A glutamate sits on a helix of the Eubacteriales DNA-packaging protein, near a second helical stretch bearing tryptophan, glutamine and phenylalanine. The binder facing this site is a nanobody. Every structure and every effect on binding described here is predicted by computer, not measured.

Target: MSQVEDIRRALRISNDSLDDEIRDTIDAAVLDLRTAGAGRGDVDALTRMAVKLYARWQFDYRGKGEQYRQAYESLKAALSLCPEYREDDGDG

Starting nanobody: QVQLVESGGGLVQAEGSLRLSCLVSGDTSGTIFLGWYRQAPGKQREFVARINKAGSTLYADSVRGRFTISKDNSKKTLYLQMGSLQPEDTAVYYCRLSSGTAYWGQGTQVTVSS

Predicted structure:
């Protein structure tokens, strides 16, 4: 199952008409995690959950986008403090 | 049922600025995103920026900090303010509306000379 298909299912989208937006959303989530210093994490359940929350925020899933934004920001902050997800950066 | 017409493209020198407009007409109910993509000749189309119905914005890394997307719902117009333009920004820029399906405009050419 591709990550695009996983996100499409999480958004309750039944066709591939918005796969470009989904792919761009996934790419943006990964970049945002890297920018916050949480970009080293391997693909796992927490990383997949973060991308799912980000997508629901961006798509304003069921009108609850702001709630998903807050959940995403909380998870991102937690991941940036976890050694397994933290990117090494000599300059910070 | 949805039509998108881009305007504002042109020839500009490096470090210059342009503002693109996209006039949206037709049935826009159910819109999730309005956005901009670009395509240089012989290359794949790439994402530039989008805005969702709640106003949250997203930018490609290559344009973050230089471009600003906005919309004016009363004028049914999507904007892309492009600053600090470089030759690599040269492309045809396309407006996209995403709802139950996706709609594209015909594009506007932006050419940045050094």
């Amino acid at each position: 199952m591709s990550q695009v298909e996983d996100i499409r299912r999480a958004l309750r989208i039944s066709n591939d008409s918005l796969d470009d937006e989904i792919r761009d959303t996934i790419d943006a989530a990964v970049l945002d995690l890297r920018t916050a210093g949480a970009g080293r994490g391997d693909v796992d359940a927490l990383t997949r959950m973060a991308v799912k929350l980000y997508a629901r925020w961006q798509f304003d899933y069921r009108g609850k986008g702001e709630q998903y934004r807050q959940a995403y920001e909380s998870l991102k902050a937690a991941l940036s403090l976890c050694p397994e997800y933290r990117e090494d950066d000599g300059d910070g | 049922q949805v039509q998108l017409v881009e305007s504002g493209g042109g020839l500009v020198q490096a470090e210059g600025s342009l503002r693109l407009s996209c006039l949206v007409s037709g049935d826009t109910s159910g819109t999730i995103f309005l956005g901009w993509y670009r395509q240089a000749p012989g290359k794949q189309r790439e994402f530039v920026a989008r805005i969702n119905k709640a106003g949250s914005t997203l930018y490609a890394d290559s344009v973050r900090g230089r471009f600003t997307i906005s919309k004016d719902n009363s004028k049914k117009t999507l904007y892309l303010q492009m600053g600090s333009l470089q030759p690599e920004d040269t492309a045809v820029y396309y407006c996209r509306l995403s709802s139950g399906t996706a709609y594209w405009g015909q594009g506007t050419q932006v050419t940045v000379s050094s």

Numbering runs sequentially along each chain, without an antibody scheme. That glutamate is the target's Glu21, initially contacted by the nanobody's Phe33, Arg50, Arg96 and Ser98. Each step mutates the nanobody and is compared with the parent sequence, the best design so far.

Problem 1. Phe33 in CDR1 rests against target Glu21, Gln58 and Phe59. In CDR3, Ser98 hydrogen-bonds to Glu21 and Ser99 grazes target Leu18. What follows from lysine in place of Phe33, valine in place of Ser98 and glycine in place of Ser99?

Solution. Predicted affinity falls sharply, and no reliable complex emerges. Losing both an aromatic ring and a hydrogen-bonding hydroxyl could be responsible, but the mutations cannot be judged separately.

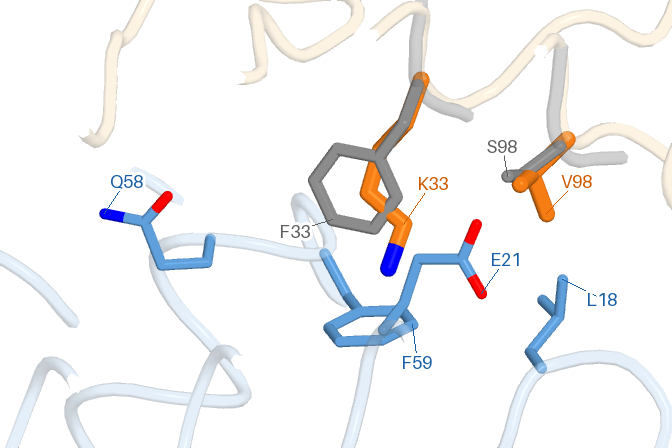
Lysine in place of Phe33 and valine in place of Ser98, overlaid on the parent pose near target Glu21 and Phe59, with old side chains gray, new ones orange and target residues blue. These views use one predicted model apiece and draw its polar contacts as dashes; only those that persist from model to model count as bonds in the text.

Problem 2. How does arginine in place of Ser98 fare, trading the hydroxyl that bonds to target Glu21 for a positive charge?

Solution. The variant is predicted to bind far more weakly and has no dependable pose. Opposite charges attract, but arginine probably cannot fit where the short serine sits.

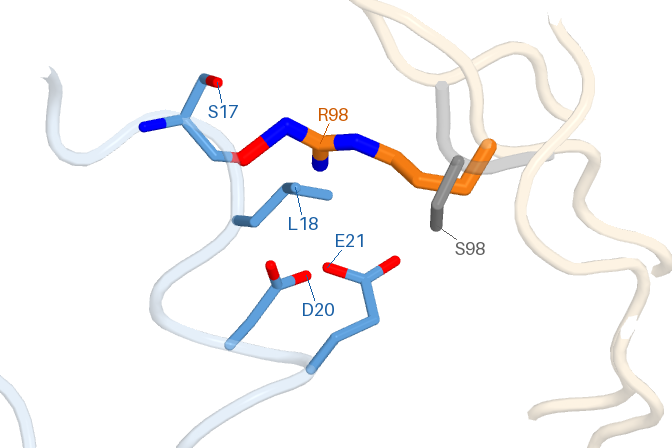
Arginine in place of Ser98, near target Asp20 and Glu21.

Problem 3. Gly30 in CDR1 has no lasting contact, Lys53 in CDR2 lies against target Asp60, and Gly100 in CDR3 brushes target Asn15 and Ser17. What comes of asparagine in place of Gly30, arginine in place of Lys53 and arginine in place of Gly100?

Solution. Computed binding goes up, and all three mutations enter the parent sequence. Arg53 adds a salt bridge to Asp60 and a hydrogen bond to its backbone, while contacts at the other two positions are unchanged. Arginine's broad, charged tip may explain the gain, though it is not tested alone.

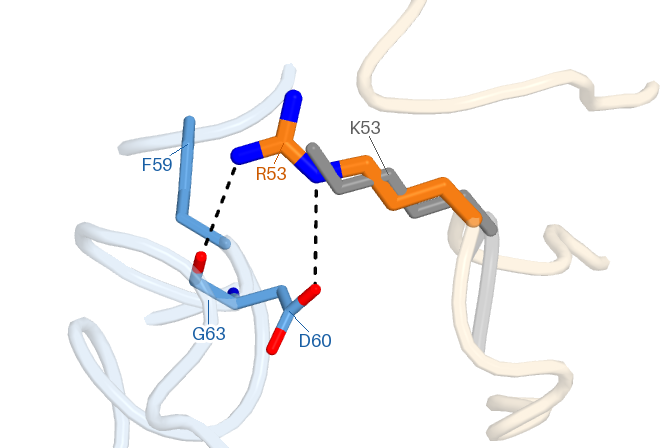
Arginine in place of Lys53, near target Phe59 and Asp60.

Problem 4. In CDR2, Arg53 pairs with target Asp60, Ala54 has no steady partner, and Leu58 touches target Ala28. What about tyrosine in place of Arg53, lysine in place of Ala54 and phenylalanine in place of Leu58?

Solution. Predicted affinity falls steeply, leaving no trustworthy pose. Removing the salt bridge or crowding Ala28 could each contribute.

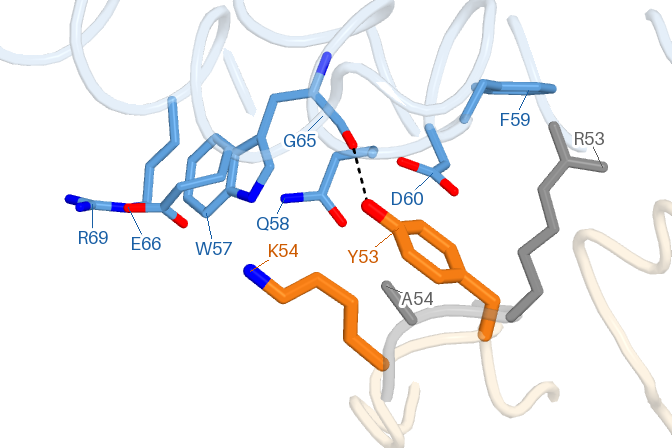
Tyrosine in place of Arg53 and lysine in place of Ala54, near target Gln58 and Asp60.

Problem 5. Phe33 contacts target Glu21, Gln58 and Phe59, Ala54 is free, and Ser56 in CDR2 now only skims target Trp57. What happens with tryptophan in place of Phe33, phenylalanine in place of Ala54 and leucine in place of Ser56?

Solution. The design is predicted to bind more weakly. Trp33 loses Gln58, although Phe54 reaches target Trp57, Gln58 and Asp60, and Leu56 meets Gln58. The nanobody's Arg50 swaps its bond to the Glu21 backbone for a salt bridge, and its framework residues Tyr37 and Phe47 leave target Asp24, with Tyr37 bonding to target Asp20 instead. The added bulk seems to shift the whole interface.

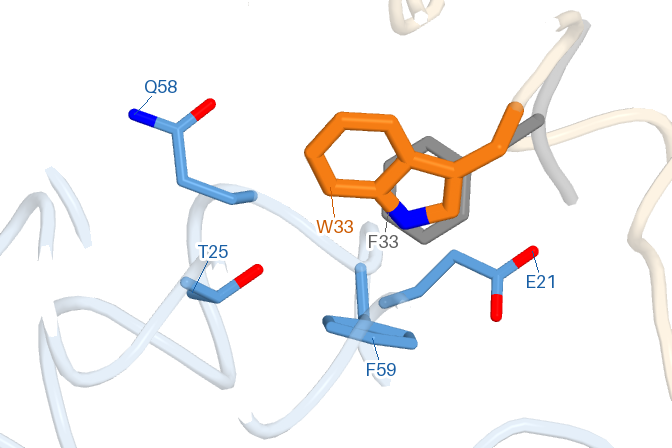
Tryptophan in place of Phe33, near target Glu21, Gln58 and Phe59.

Problem 6. Phe33 sits among target Glu21, Gln58 and Phe59, while Ala102 in CDR3 lightly touches target Ser17 and Leu18. What is the effect of tyrosine in place of Phe33 and valine in place of Ala102?

Solution. Computed binding goes down heavily, with no settled pose. Tyrosine's hydroxyl may lack room, or the branched valine may disturb CDR3.

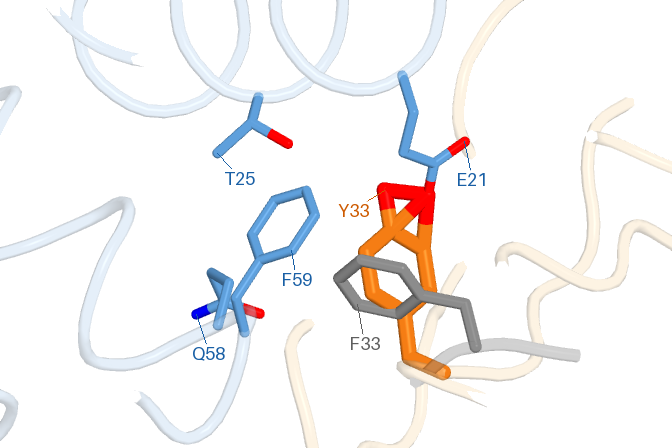
Tyrosine in place of Phe33, near target Thr25, Gln58 and Phe59.

Problem 7. Asn52 in CDR2 hydrogen-bonds to the backbone of target Gln58, and Leu58 covers target Ala28. How does the nanobody respond to tyrosine in place of Asn52 and alanine in place of Leu58?

Solution. It is predicted to bind much more weakly and cannot be placed with confidence. It gives up a bonding amide and most of a nonpolar side chain, and either loss might matter.

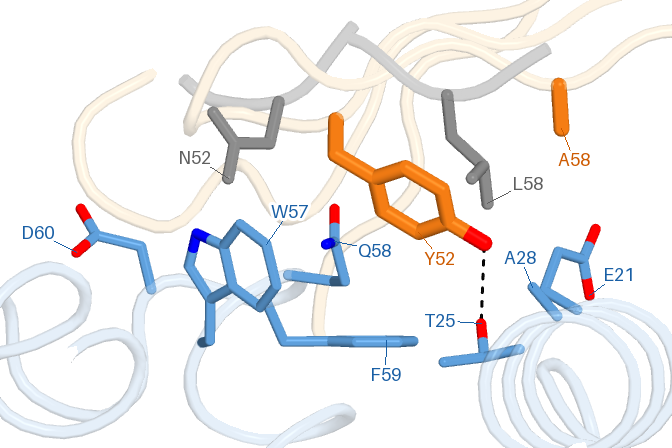
Tyrosine in place of Asn52 and alanine in place of Leu58, near target Ala28 and Gln58.

Problem 8. Ser56 makes only glancing contact with target Trp57. What does threonine in place of Ser56 do?

Solution. Predicted affinity rises, and Thr56 joins the parent sequence. It now nestles against Trp57. Threonine keeps the hydroxyl and adds a methyl group, which likely fills a small gap beside the tryptophan.

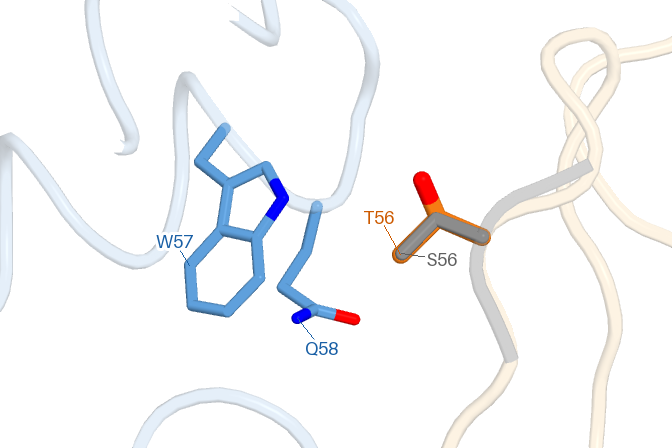
Threonine in place of Ser56, near target Trp57 and Gln58.

Problem 9. Arg50 in CDR2 hydrogen-bonds to target Thr25 and the Glu21 backbone, Ala54 grazes target Asp60, and Thr56 leans on target Trp57. What results from histidine in place of Arg50, arginine in place of Ala54 and serine in place of Thr56?

Solution. Computed binding drops a long way, and the pose is uncertain. Histidine is probably too short to make Arg50's bonds, and serine undoes the previous step, but their shares are unknown.

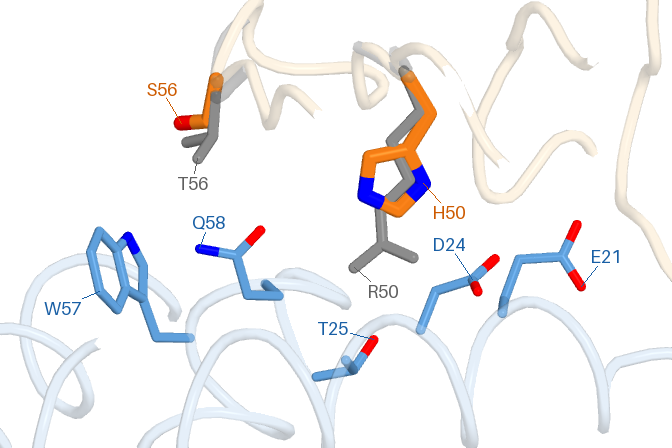
Histidine in place of Arg50 and serine in place of Thr56, overlaid on the parent pose near target Glu21, Thr25 and Trp57.

Problem 10. Arg50 bonds to target Glu21 and Thr25, Arg53 to target Asp60, and Leu58 meets target Ala28. How do glutamate in place of Arg50, phenylalanine in place of Arg53 and phenylalanine in place of Leu58 perform together?

Solution. Predicted affinity falls greatly, without a credible complex. Removing positive charges and adding a negative one plausibly suits this acidic surface poorly, and Phe58 may add to the cost.

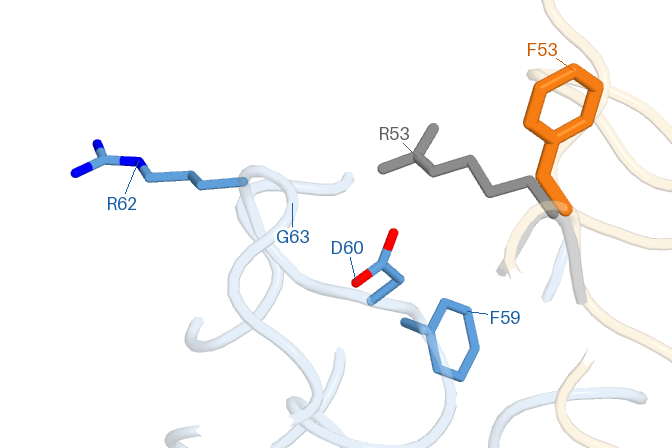
Phenylalanine in place of Arg53, overlaid on the parent pose near target Phe59 and Asp60.

Problem 11. Phe33 spans target Glu21, Gln58 and Phe59, and the nanobody's Thr57 in CDR2 just reaches Gln58. What about methionine in place of Phe33 and valine in place of Thr57?

Solution. The variant is predicted to bind more weakly. Met33 keeps Glu21 and Phe59, but neither new residue holds on to Gln58. A flexible chain may cover this patch less well than a flat ring.

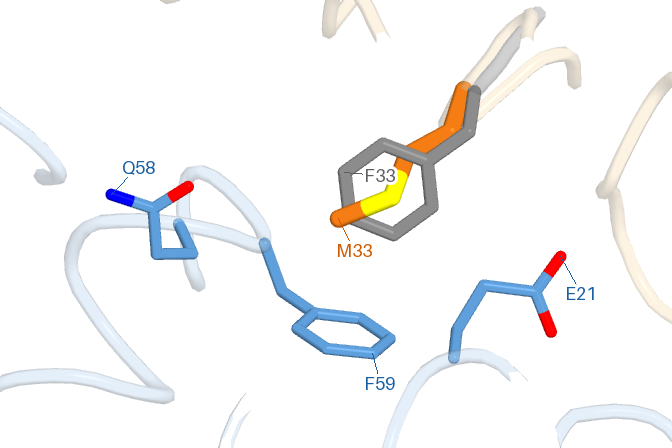
Methionine in place of Phe33, near target Glu21, Gln58 and Phe59.

Problem 12. Arg96 in CDR3 now forms salt bridges with target Asp20 and Glu21 and bonds to the backbone of target Ser17, which Ala102 brushes. What follows from lysine in place of Arg96 and proline in place of Ala102?

Solution. Computed binding goes up, and both mutations are carried forward. Lys96 keeps only the Glu21 bridge, Pro102 settles against Ser17, and the backbones of nanobody Ser99 and Arg100 hydrogen-bond to Ser17. Elsewhere, Tyr37 loses its bond to target Asp24, and Arg53 its bonds to target Asp60. A better-seated CDR3, perhaps stiffened by proline, may outweigh those losses, though neither mutation is isolated.

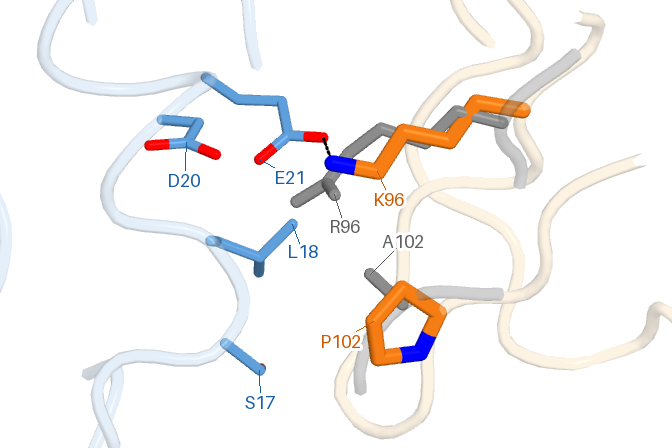
Lysine in place of Arg96 and proline in place of Ala102, near target Ser17 and Glu21.

Problem 13. With Phe33 still against target Glu21, Gln58 and Phe59, how does leucine in place of Phe33 fare alone?

Solution. Predicted affinity falls. Like tryptophan and methionine, leucine retains Glu21 and Phe59 but misses Gln58. The site appears to favor phenylalanine's particular shape over nonpolar character alone.

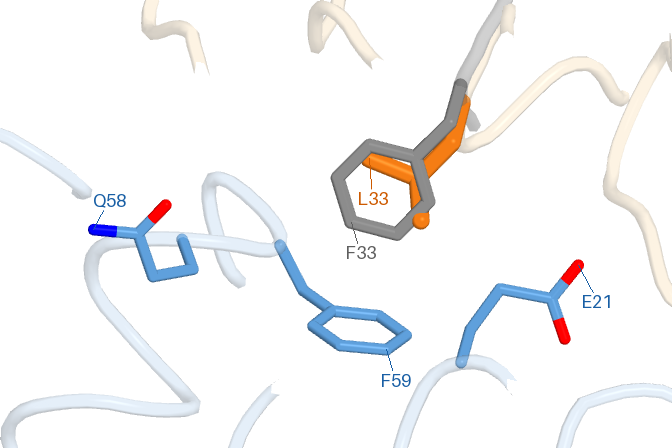
Leucine in place of Phe33, near target Glu21, Gln58 and Phe59.

Problem 14. Ser98 bonds to target Glu21, and the Arg100 backbone to target Ser17. What comes of lysine in place of Ser98 and lysine in place of Arg100?

Solution. The design is predicted to bind far more weakly, with no reliable pose. Lys100 preserves charge and backbone, so Lys98 is the likelier cause, echoing arginine at that position.

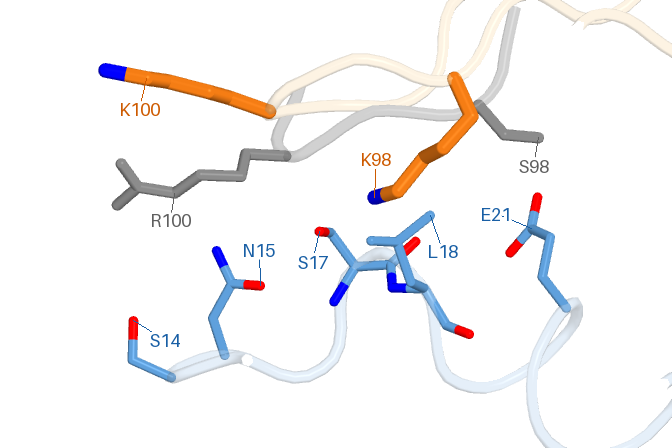
Lysine in place of Ser98 and of Arg100, overlaid on the parent pose near target Ser17 and Glu21.

Problem 15. Beside Ser98's bond to target Glu21, the Ser99 and Arg100 backbones hold target Ser17. What happens with leucine in place of Ser98, tyrosine in place of Ser99 and serine in place of Arg100?

Solution. Computed binding goes down sharply, and no convincing complex forms. Leucine cannot hydrogen-bond through its side chain, and the other mutations may reshape the loop.

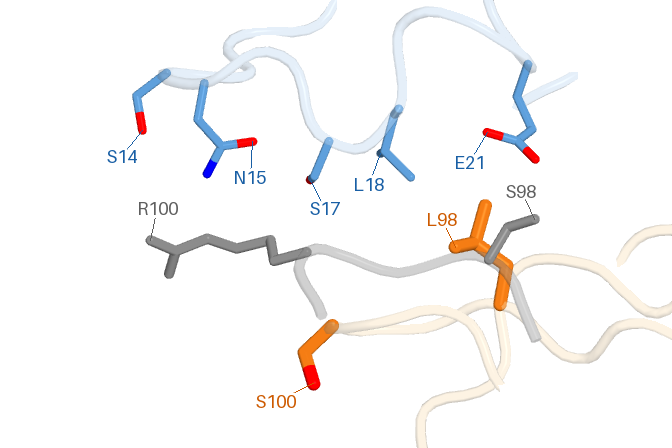
Leucine in place of Ser98 and serine in place of Arg100, near target Ser17 and Glu21.

Problem 16. What does glycine in place of Ser98 do, removing the side chain that touches target Glu21?

Solution. Predicted affinity falls steeply, and the pose is unresolved. Crowding cannot explain this result, so serine's hydroxyl bond probably matters, although glycine may also loosen the loop.

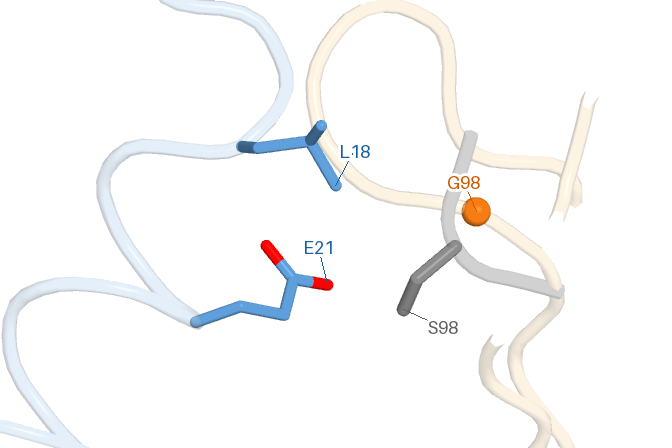
Glycine in place of Ser98, overlaid on the parent pose near target Leu18 and Glu21.

Problem 17. Leu58 rests on target Ala28. What is the effect of its isomer, isoleucine, in place of Leu58?

Solution. The variant is predicted to bind much more weakly. Ile58 touches target Ala28 and Gln58, and Tyr37 regains target Asp24, while Ser99 loses its bond to target Ser17. Branching nearer the backbone may tilt the nanobody, but these contacts do not explain so large a drop.

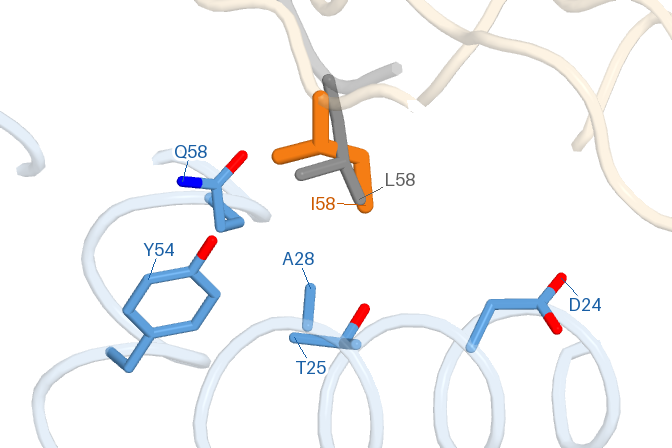
Isoleucine in place of Leu58, near target Ala28 and Gln58.

Problem 18. How does tyrosine in place of Leu58 fare against the same target Ala28?

Solution. Computed binding goes down greatly, with no dependable pose. Since variants with smaller, differently branched and aromatic residues here all lose ground, a close fit to leucine's shape is the likely explanation.

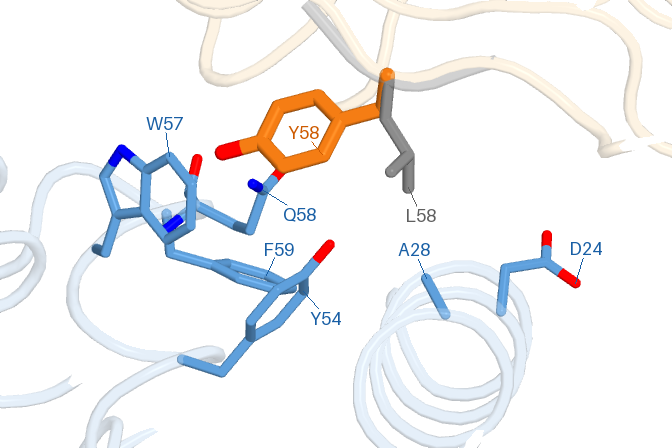
Tyrosine in place of Leu58, overlaid on the parent pose near target Ala28 and Tyr54.

The best design is the one from step 12, carrying Asn30, Arg53, Thr56, Lys96, Arg100 and Pro102. It has a confidently modelled interface and is predicted to bind far more tightly than the starting nanobody.

Final nanobody: QVQLVESGGGLVQAEGSLRLSCLVSGDTSNTIFLGWYRQAPGKQREFVARINRAGTTLYADSVRGRFTISKDNSKKTLYLQMGSLQPEDTAVYYCKLSSRTPYWGQGTQVTVSS

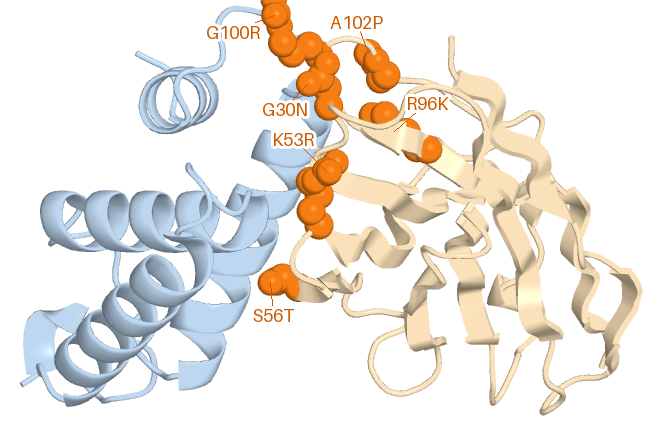
The final complex, with the target pale blue, the nanobody pale orange and the side chains that differ from the start as orange spheres.

Around the target's Glu21, the predictions favor a small hydroxyl from nanobody Ser98, a positive charge at position 96, and Arg50 reaching to target Thr25. They favor Phe33 across target Glu21, Gln58 and Phe59, Leu58 on target Ala28, Thr56 against target Trp57, and Asn52 bonded to the Gln58 backbone. The evidence for Arg50 and Asn52 comes only from combined mutations. Lys96 with Pro102 suits a CDR3 whose backbone bonds to target Ser17, while the salt bridge to target Asp60 appears dispensable.

The predictions argue against enlarging or removing the side chain of nanobody Ser98, swapping Phe33 or Leu58 even for similar residues, and introducing negative charge beside the target's acidic helix. On this surface, they favor an exact fit over added bulk.